# Mutational analysis of a minibinder against a Serratia Rhs protein

The target was the type IV secretion protein Rhs from Serratia, possibly a single domain of it.

Target sequence: MVTPKGKSRKLSTGEITLSRYIYKNSIDYSRVMVHNGSYFPFGLQNEDTAVTPNGEIYFMPKRFKEDFSIANANDQHWFIHEMAHVW

Starting binder sequence: LHVDKADDNPNSPSVLLFRLLIQGLLRVKEAGTSEEAGDRALEHLIRYMALMDEGASRAAIRRERNRAIDAVEEILEDIPDPDLRRLARKVRAQ

This is the structural model for those sequences.
């Protein structure tokens, strides 16, 4: 499944499983959206940044992944850190 | 609103701590042992991330990291894992 640039997706099953190790039942995982694109107007988010306003995570297309749970440890850590902003 | 930059250094303190904790939690799940040490490690990881976001002192951040490491090492007293113990020493040396 591919999330087009400028669109969003729900958490993958793997991402929910990974997040539950840390946040358990403290997050309503069904409400979290992961955006493939800039939160800032005109695409002004830096390419290697993430932000998580209002429980929705924004990765720039360069760094967006369809499933962070199968990514390397650095990207898994980054995703889990963004989930702390959801929490 | 926090703008979080990617950290692509596999040896950065926060990434190593994350690896240590996830691997320790997997050991608890595999062994079916008490979750209390795992829960303590998680609490310290969450506080560590909060302190980093707040720009807390280096000493406060290091103290919280070490508490997370201590909790994992407690797990390792019951579930020996030489590679994981080596990782714990590496993280603590940061």
């Amino acid at each position: 499944m591919v999330t087009p640039k400028g669109k969003s997706r729900k958490l993958s099953t793997g991402e929910i499983t990974l997040s539950r190790y840390i946040y358990k039942n403290s997050i309503d995982y069904s409400r979290v959206m992961v955006h493939n694109g800039s939160y800032f107007p005109f695409g002004l988010q830096n390419e290697d940044t993430a932000v998580t306003p209002n429980g929705e995570i924004y990765f720039m297309p360069k760094r967006f992944k369809e499933d962070f749970s199968i990514a390397n440890a650095n990207d898994q850590h980054w995703f889990i850190h963004e989930m702390a902003h959801v929490w | 609103l926090h703008v979080d930059k990617a950290d692509d250094n596999p040896n950065s303190p926060s990434v190593l701590l994350f690896r240590l904790l996830i691997q320790g939690l997997l050991r608890v799940k595999e062994a079916g042992t008490s979750e209390e040490a795992g829960d303590r490690a998680l609490e310290h990881l969450i506080r560590y991330m909060a302190l980093m976001d707040e720009g807390a002192s280096r000493a406060a951040i290091r103290r919280e990291r070490n508490r997370a490491i201590d909790a994992v090492e407690e797990i390792l007293e019951d579930i020996p894992d030489p590679d994981l113990r080596r990782l714990a020493r590496k993280v603590r040396a940061q």

All structures and binding effects described here were predicted by computation rather than measured.

## 1. Ile46Glu

Ile46, in the binder's second helix, rested against target Ile22 and Trp87. Following Ile46Glu, the complex showed severely impaired predicted binding relative to the starting design, which remained the reference. The glutamate only grazed those residues, and binder Ile22 and Leu42 lost their respective contacts with target Ile22 and Tyr21. This hydrophobic patch probably offered a carboxylate nothing to replace the water it had to shed.

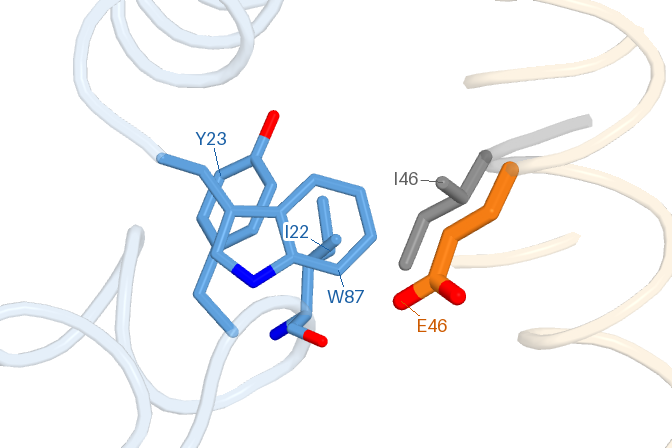
Ile46Glu, with the old side chain in gray, the new one in orange, and target Ile22, Tyr23 and Trp87 in blue. Dashes in these pictures mark polar contacts in a single prediction; only those that persist from model to model count as bonds in the text.

## 2. Asp8Tyr

Asp8, in the binder's N-terminal loop, formed a salt bridge with target Arg63 while lying near the similarly charged target Asp75. As a result of Asp8Tyr, much of the predicted affinity was lost. The tyrosine lay against target Asp48 and Arg63 and hydrogen-bonded to both, but these neutral interactions apparently could not replace the charge pair.

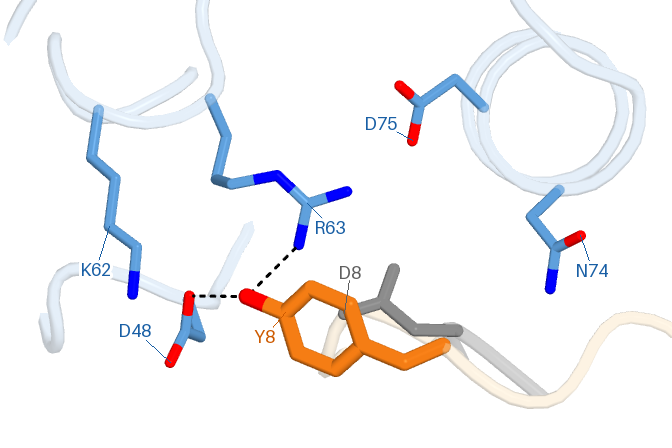
Asp8Tyr beside target Asp48, Arg63, Asn74 and Asp75.

## 3. Phe18His and Lys29Tyr

In the binder's first helix, Phe18 nestled against target Gln76, His77 and Ile80, whereas Lys29 only brushed target Tyr21. The computed effect of Phe18His with Lys29Tyr was a large impairment. No reliable bound arrangement emerged. Placing a smaller, more polar ring at position 18 was a plausible cause, although its effect could not be separated from that of Lys29Tyr.

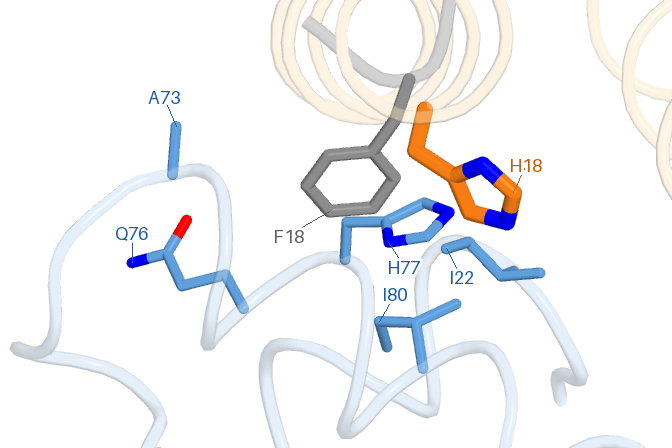
Phe18His with target Gln76, His77 and Ile80.

## 4. Pro10Ala and Asp53Asn

Binder loop residue Pro10 made marginal contact with target Asn74, and Asp53 in the second helix hydrogen-bonded to target His81. Following Pro10Ala and Asp53Asn, modelled binding was impaired. Ala10 remained peripheral and Asn53 lost the hydrogen bond, while binder Asp4 gained one to target His81. Either the missing charge at position 53 or a more flexible loop could have been responsible.

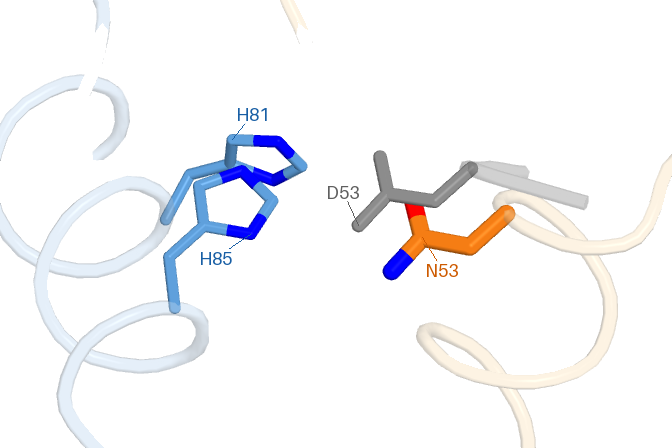
Asp53Asn near target His81 and His85.

## 5. Ser14Thr

Ser14, in the binder's first helix, scarcely reached target His77. As a result of Ser14Thr, predicted affinity fell. The threonine made fuller contact with that histidine, but binder Val15 lost its own. The added methyl group may have disturbed the neighbouring fit, and β-branching is also generally unfavorable in a helix.

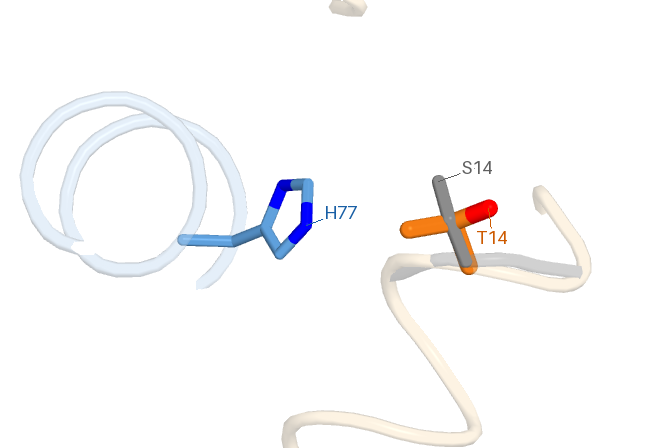
Ser14Thr next to target His77.

## 6. Asp8Asn and Pro10Leu

In the binder loop, Asp8 paired with target Arg63 and Pro10 skirted target Asn74. Asp8Asn with Pro10Leu was predicted to be strongly detrimental. The mutant could not be placed on the target with confidence, so its contacts offered no explanation. Removing both the charge and the backbone restraint of proline may have left the loop poorly anchored.

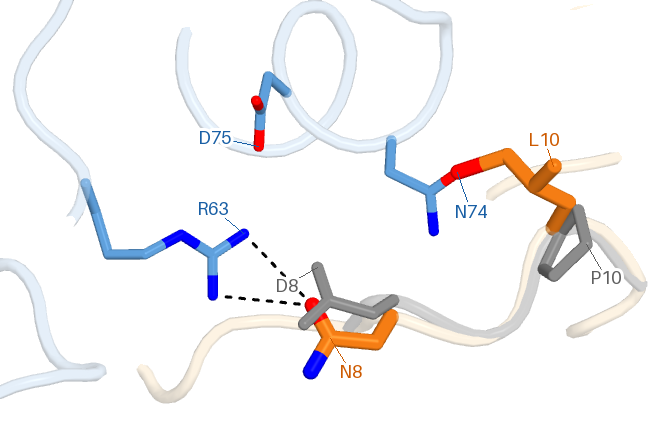
Asp8Asn and Pro10Leu with target Arg63, Asn74 and Asp75.

## 7. Val3Gln and Asp8Glu

Binder Val3 sat among target Phe40, Thr49 and Val51, and Asp8, further along the loop, bridged to target Arg63. Following Val3Gln and Asp8Glu, the complex showed far weaker computed binding.

Gln3 kept the valine's neighbours and added hydrogen bonds to target Asn46 and Thr49, while Glu8 preserved the salt bridge. However, the backbone hydrogen bond between binder Ala6 and target Asp48 disappeared. The longer side chains may have shifted the loop, or the amide may have suited its largely nonpolar surroundings poorly; neither mutation was tested alone.

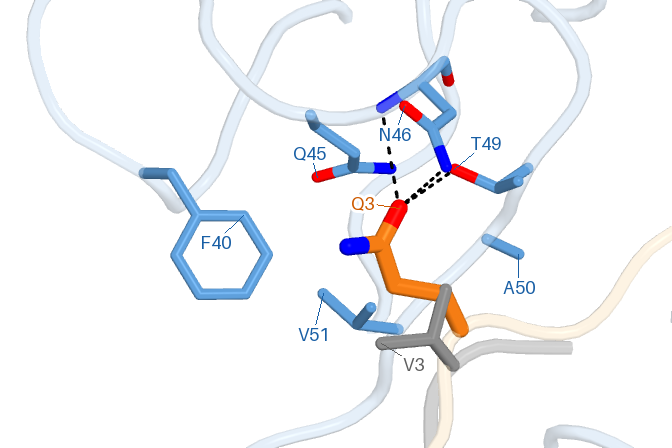
Val3Gln among target Phe40, Asn46, Thr49 and Val51.

## 8. Asp4Gly and Asp53His

Binder loop residue Asp4 hydrogen-bonded through its backbone to target Ala50 and Trp78, lay against target Glu82 and hydrogen-bonded to target His85. Binder Asp53 engaged target His81. As a result of Asp4Gly and Asp53His, expected affinity dropped sharply, and no dependable model of the complex was obtained. Glycine may have loosened the loop, or histidine may have fitted poorly at position 53.

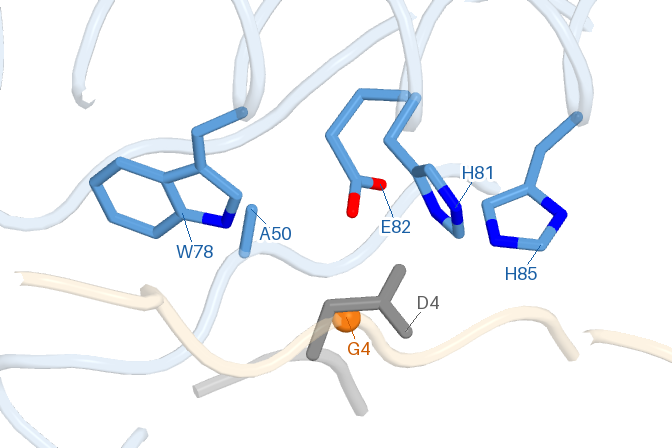
Asp4Gly with target Ala50, Trp78, Glu82 and His85.

## 9. Asp8Asn and Pro10Lys

Binder Asp8 supplied the countercharge to target Arg63, while Pro10 lightly touched target Asn74. The predicted consequence of Asp8Asn with Pro10Lys was a major impairment. Asn8 retained a hydrogen bond to the arginine, and Lys10 stayed at the margin. Although the proline was also replaced, the result agreed with Asp8Tyr in suggesting that a hydrogen bond was a poor substitute for the salt bridge.

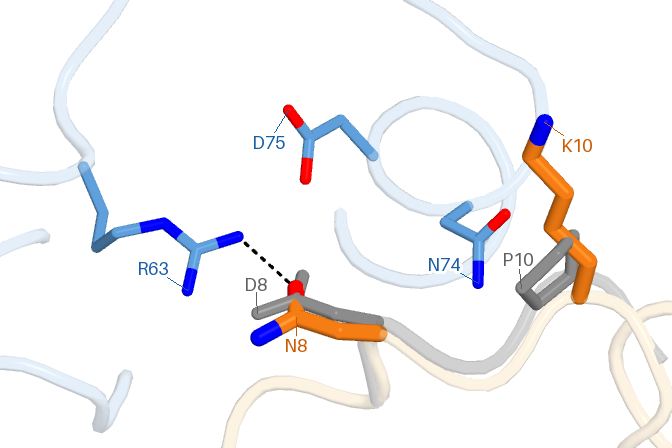
Asp8Asn and Pro10Lys beside target Arg63, Asn74 and Asp75.

## 10. Leu26Met and Ile46Leu

Leu26, in the binder's first helix, leaned on target Tyr21, and Ile46, in the second, met target Ile22 and Trp87. Following Leu26Met and Ile46Leu, the complex showed improved predicted binding, and this mutant became the reference.

Met26 kept the tyrosine contact, while Leu46 retained only the tryptophan. Binder Ile22 now reached target Leu18, binder Leu42 left target Tyr21, and the hydrogen bond to target His81 passed from binder Asp53 to Asp4. Reshaping the side chains while keeping them hydrophobic probably let the helices settle better, though neither mutation could be credited individually.

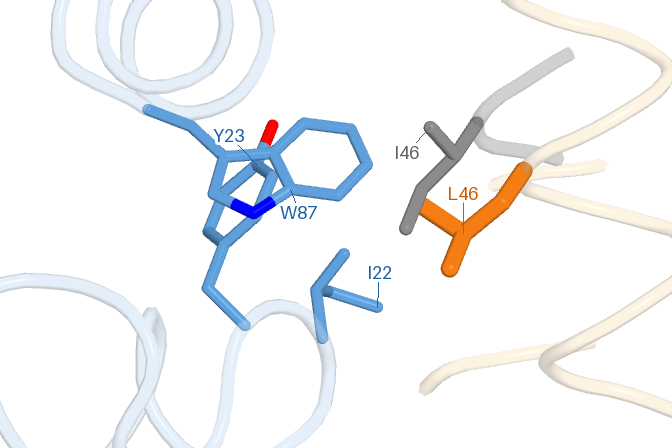
Ile46Leu with target Ile22, Tyr23 and Trp87.

## 11. Val15Gln

Val15, in the binder's first helix, fitted against target Ala73, Asn74 and His77. As a result of Val15Gln, predicted affinity fell far below that of the new reference. The glutamine hydrogen-bonded to His77 and still touched Asn74, but gave up Ala73. Binder Ile22 and Leu25 also parted from target Leu18 and Tyr21, suggesting that the longer, polar side chain disturbed the seating of the helix.

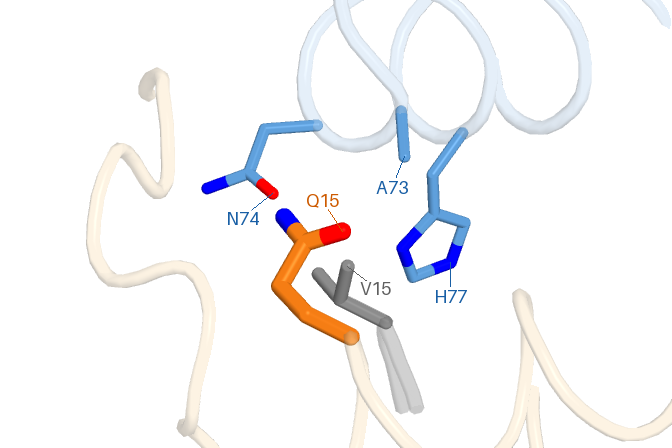
Val15Gln against target Ala73, Asn74 and His77.

## 12. Phe18Asn

The ring of binder Phe18 covered target Gln76, His77 and Ile80. Phe18Asn was computed to cause a severe impairment. Of these partners, the asparagine reached only His77, and a new contact between binder Leu45 and target Ile22 did not compensate. This single mutation pointed to a need for a large hydrophobic surface at position 18.

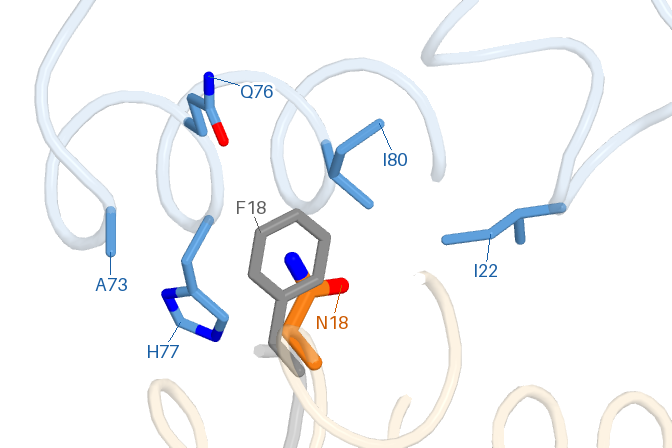
Phe18Asn with target Ile22, Gln76, His77 and Ile80.

## 13. Leu45Phe

Leu45, in the binder's second helix, made only glancing contact with target Ile22. Following Leu45Phe, modelled binding improved, and the mutation joined Leu26Met and Ile46Leu in the reference.

The phenylalanine likewise only grazed the isoleucine. Binder Asp53 took back the hydrogen bond to target His81 from Asp4, and binder Leu42 lost contact with target Lys24. These changes did not clearly explain the gain, although the larger ring may have adjusted the packing of the binder's own helices.

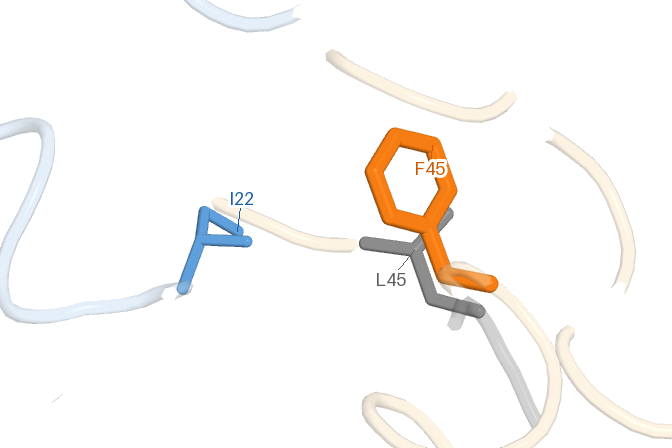
Leu45Phe near target Ile22.

## 14. Leu1Ile

The binder's first residue, Leu1, lay across target Tyr39, Phe40 and Pro53. As a result of Leu1Ile, predicted affinity was neither appreciably gained nor lost, and the reference was kept. The isoleucine held Tyr39 and Pro53 but released Phe40, suggesting that this terminal site tolerated some variation in hydrophobic shape.

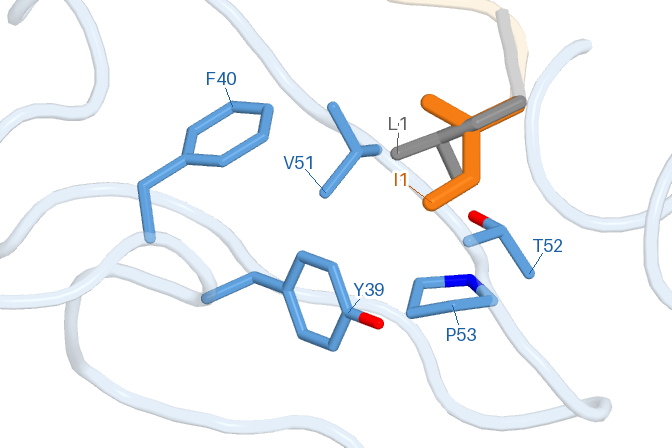
Leu1Ile beside target Tyr39, Phe40 and Pro53.

## 15. Asp4Ser

Binder Asp4 made backbone hydrogen bonds to target Ala50 and Trp78 and also bonded to target His85, but its charge lay close to target Glu82. The expected effect of Asp4Ser was roughly neutral, and it was not carried forward. Serine preserved the backbone pairing with Ala50 and hydrogen-bonded to target Ala50, Trp78 and Glu82. These bonds and relief of charge repulsion may have offset the loss of the His85 interaction.

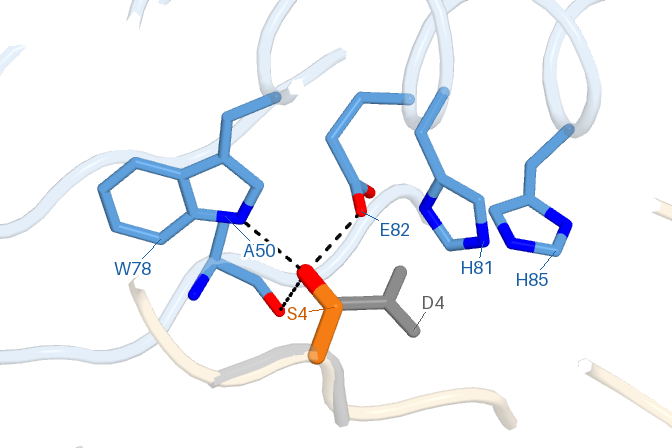
Asp4Ser among target Ala50, Trp78, Glu82 and His85.

## 16. Asp4His and Leu46Val

Binder Asp4 linked the loop to target Ala50, Trp78 and His85, and binder Leu46 rested on target Trp87. Following Asp4His and Leu46Val, the complex showed impaired predicted binding. His4 kept the backbone bonds and hydrogen-bonded to target Glu82 and His85, while Val46 still reached the tryptophan. Binder His2, however, lost contact with target His85. Crowding in the loop or poorer filling by valine could each have contributed.

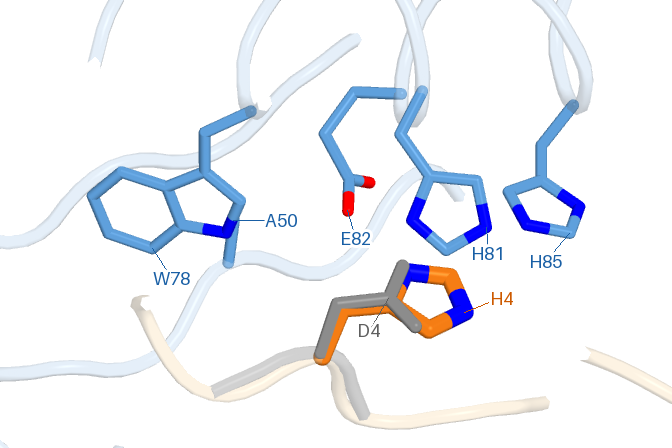
Asp4His with target Ala50, Trp78, His81, Glu82 and His85.

## 17. Arg65Leu and Arg67Ala

Arg65 and Arg67, in the binder's third helix, had no persistent contact with the target. As a result of Arg65Leu and Arg67Ala, computed affinity was essentially unchanged, and the reference stood. Binder Leu21 and Phe45 gained contact with target Ile22, but the substituted residues stayed outside the interface, which probably explained their lack of effect.

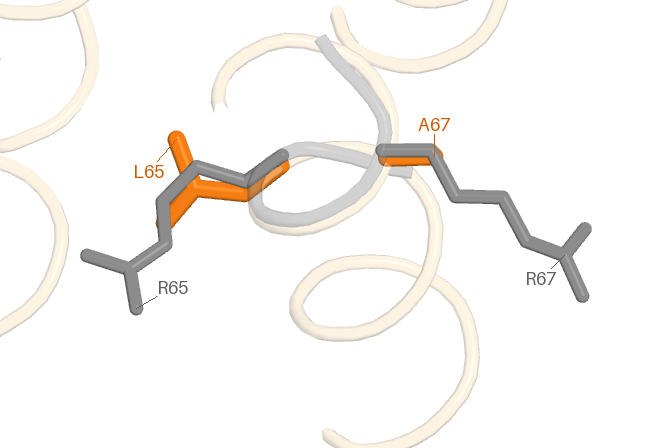
Arg65Leu and Arg67Ala, with no target residue near enough to be drawn.

## 18. Ala6Ser and Phe18Thr

Binder loop residue Ala6 paired with the backbone of target Asp48 and touched target Trp78, while binder Phe18 spanned target Gln76, His77 and Ile80. Ala6Ser with Phe18Thr was predicted to weaken binding greatly.

Ser6 gained a hydrogen bond to target Arg63 but lost the backbone pairing, and Thr18 no longer reached Gln76. The backbone bond to target Asn74 moved from binder Asn9 to Asp8. Given Phe18Asn, loss of the ring was a likely contributor, though the altered loop may also have mattered.

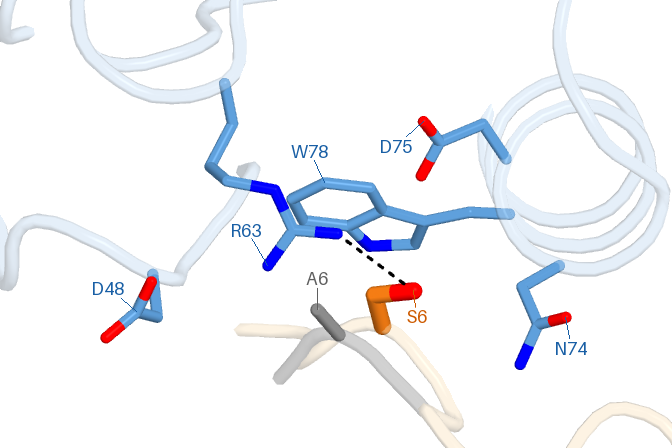
Ala6Ser near target Asp48, Arg63 and Trp78.

## 19. Ser14Glu and Leu21Val

In the binder's first helix, Ser14 and Leu21 only skimmed target His77 and Ile22, respectively. Following Ser14Glu and Leu21Val, predicted binding was about the same, and neither was retained. Glu14 stayed marginal and Val21 had no lasting target contact, while binder Ile22 and Phe45 gained contact with target Tyr21 and Ile22. Unlike threonine, glutamate lacks a β-branch and could perhaps extend toward solvent without disturbing binder Val15.

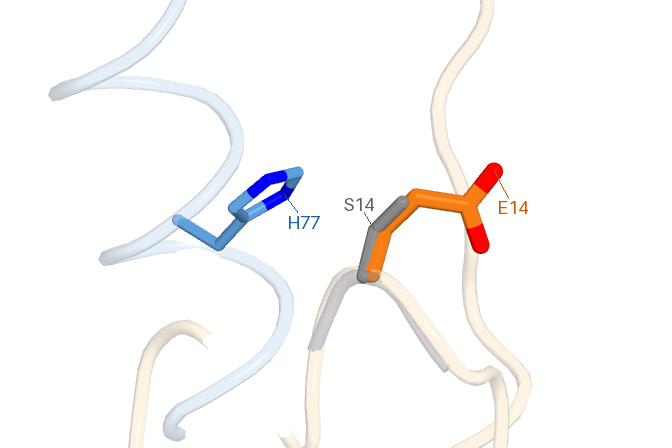
Ser14Glu next to target His77.

## The final design and the preferences of the target

The best design overall was mutant 13, which carried Leu26Met, Leu45Phe and Ile46Leu and was predicted to bind far better than the starting design.

Final binder sequence: LHVDKADDNPNSPSVLLFRLLIQGLMRVKEAGTSEEAGDRALEHFLRYMALMDEGASRAAIRRERNRAIDAVEEILEDIPDPDLRRLARKVRAQ

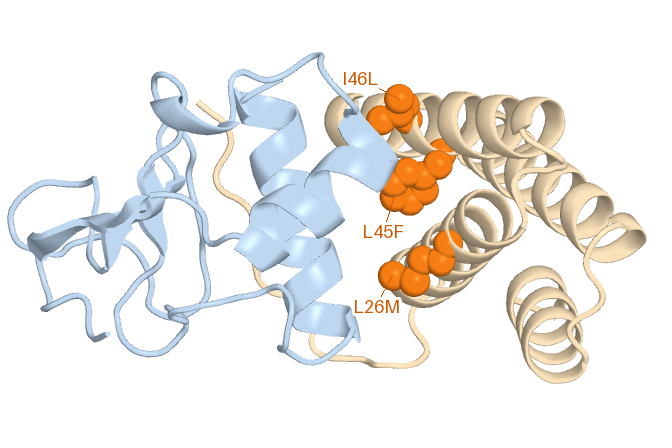
The final complex, with the target in pale blue, the binder in pale orange and the side chains that differ from the start as orange spheres.

In the binder's N-terminal loop, the predictions favored backbone pairing of positions 4 and 6 with target Ala50 and Asp48, supported by leucine or isoleucine at position 1 and valine at position 3. Position 4 accepted aspartate or serine. At position 8 they favored aspartate opposite target Arg63: every mutant that replaced it fared much worse, although only tyrosine was tested alone.

On the binder's helices, the predictions favored compact, nonpolar Val15 and the large ring of Phe18 against the target helix bearing Ala73 to Ile80. They also favored Met26 and Leu46 as a pair, facing target Tyr21 and Trp87, with Phe45 at the edge of the interface. Binder Asp39 formed a salt bridge with target Lys24 and binder Asp53 a hydrogen bond with target His81, though neither contribution was isolated.

The changes to avoid, on these predictions, were a negative charge at binder position 46, polar replacements at 15 or 18, threonine at 14 and loss of the aspartate at 8. Additional hydrogen bonds generally did not rescue mutants that had given up hydrophobic fit, backbone pairing or the loop's salt bridge.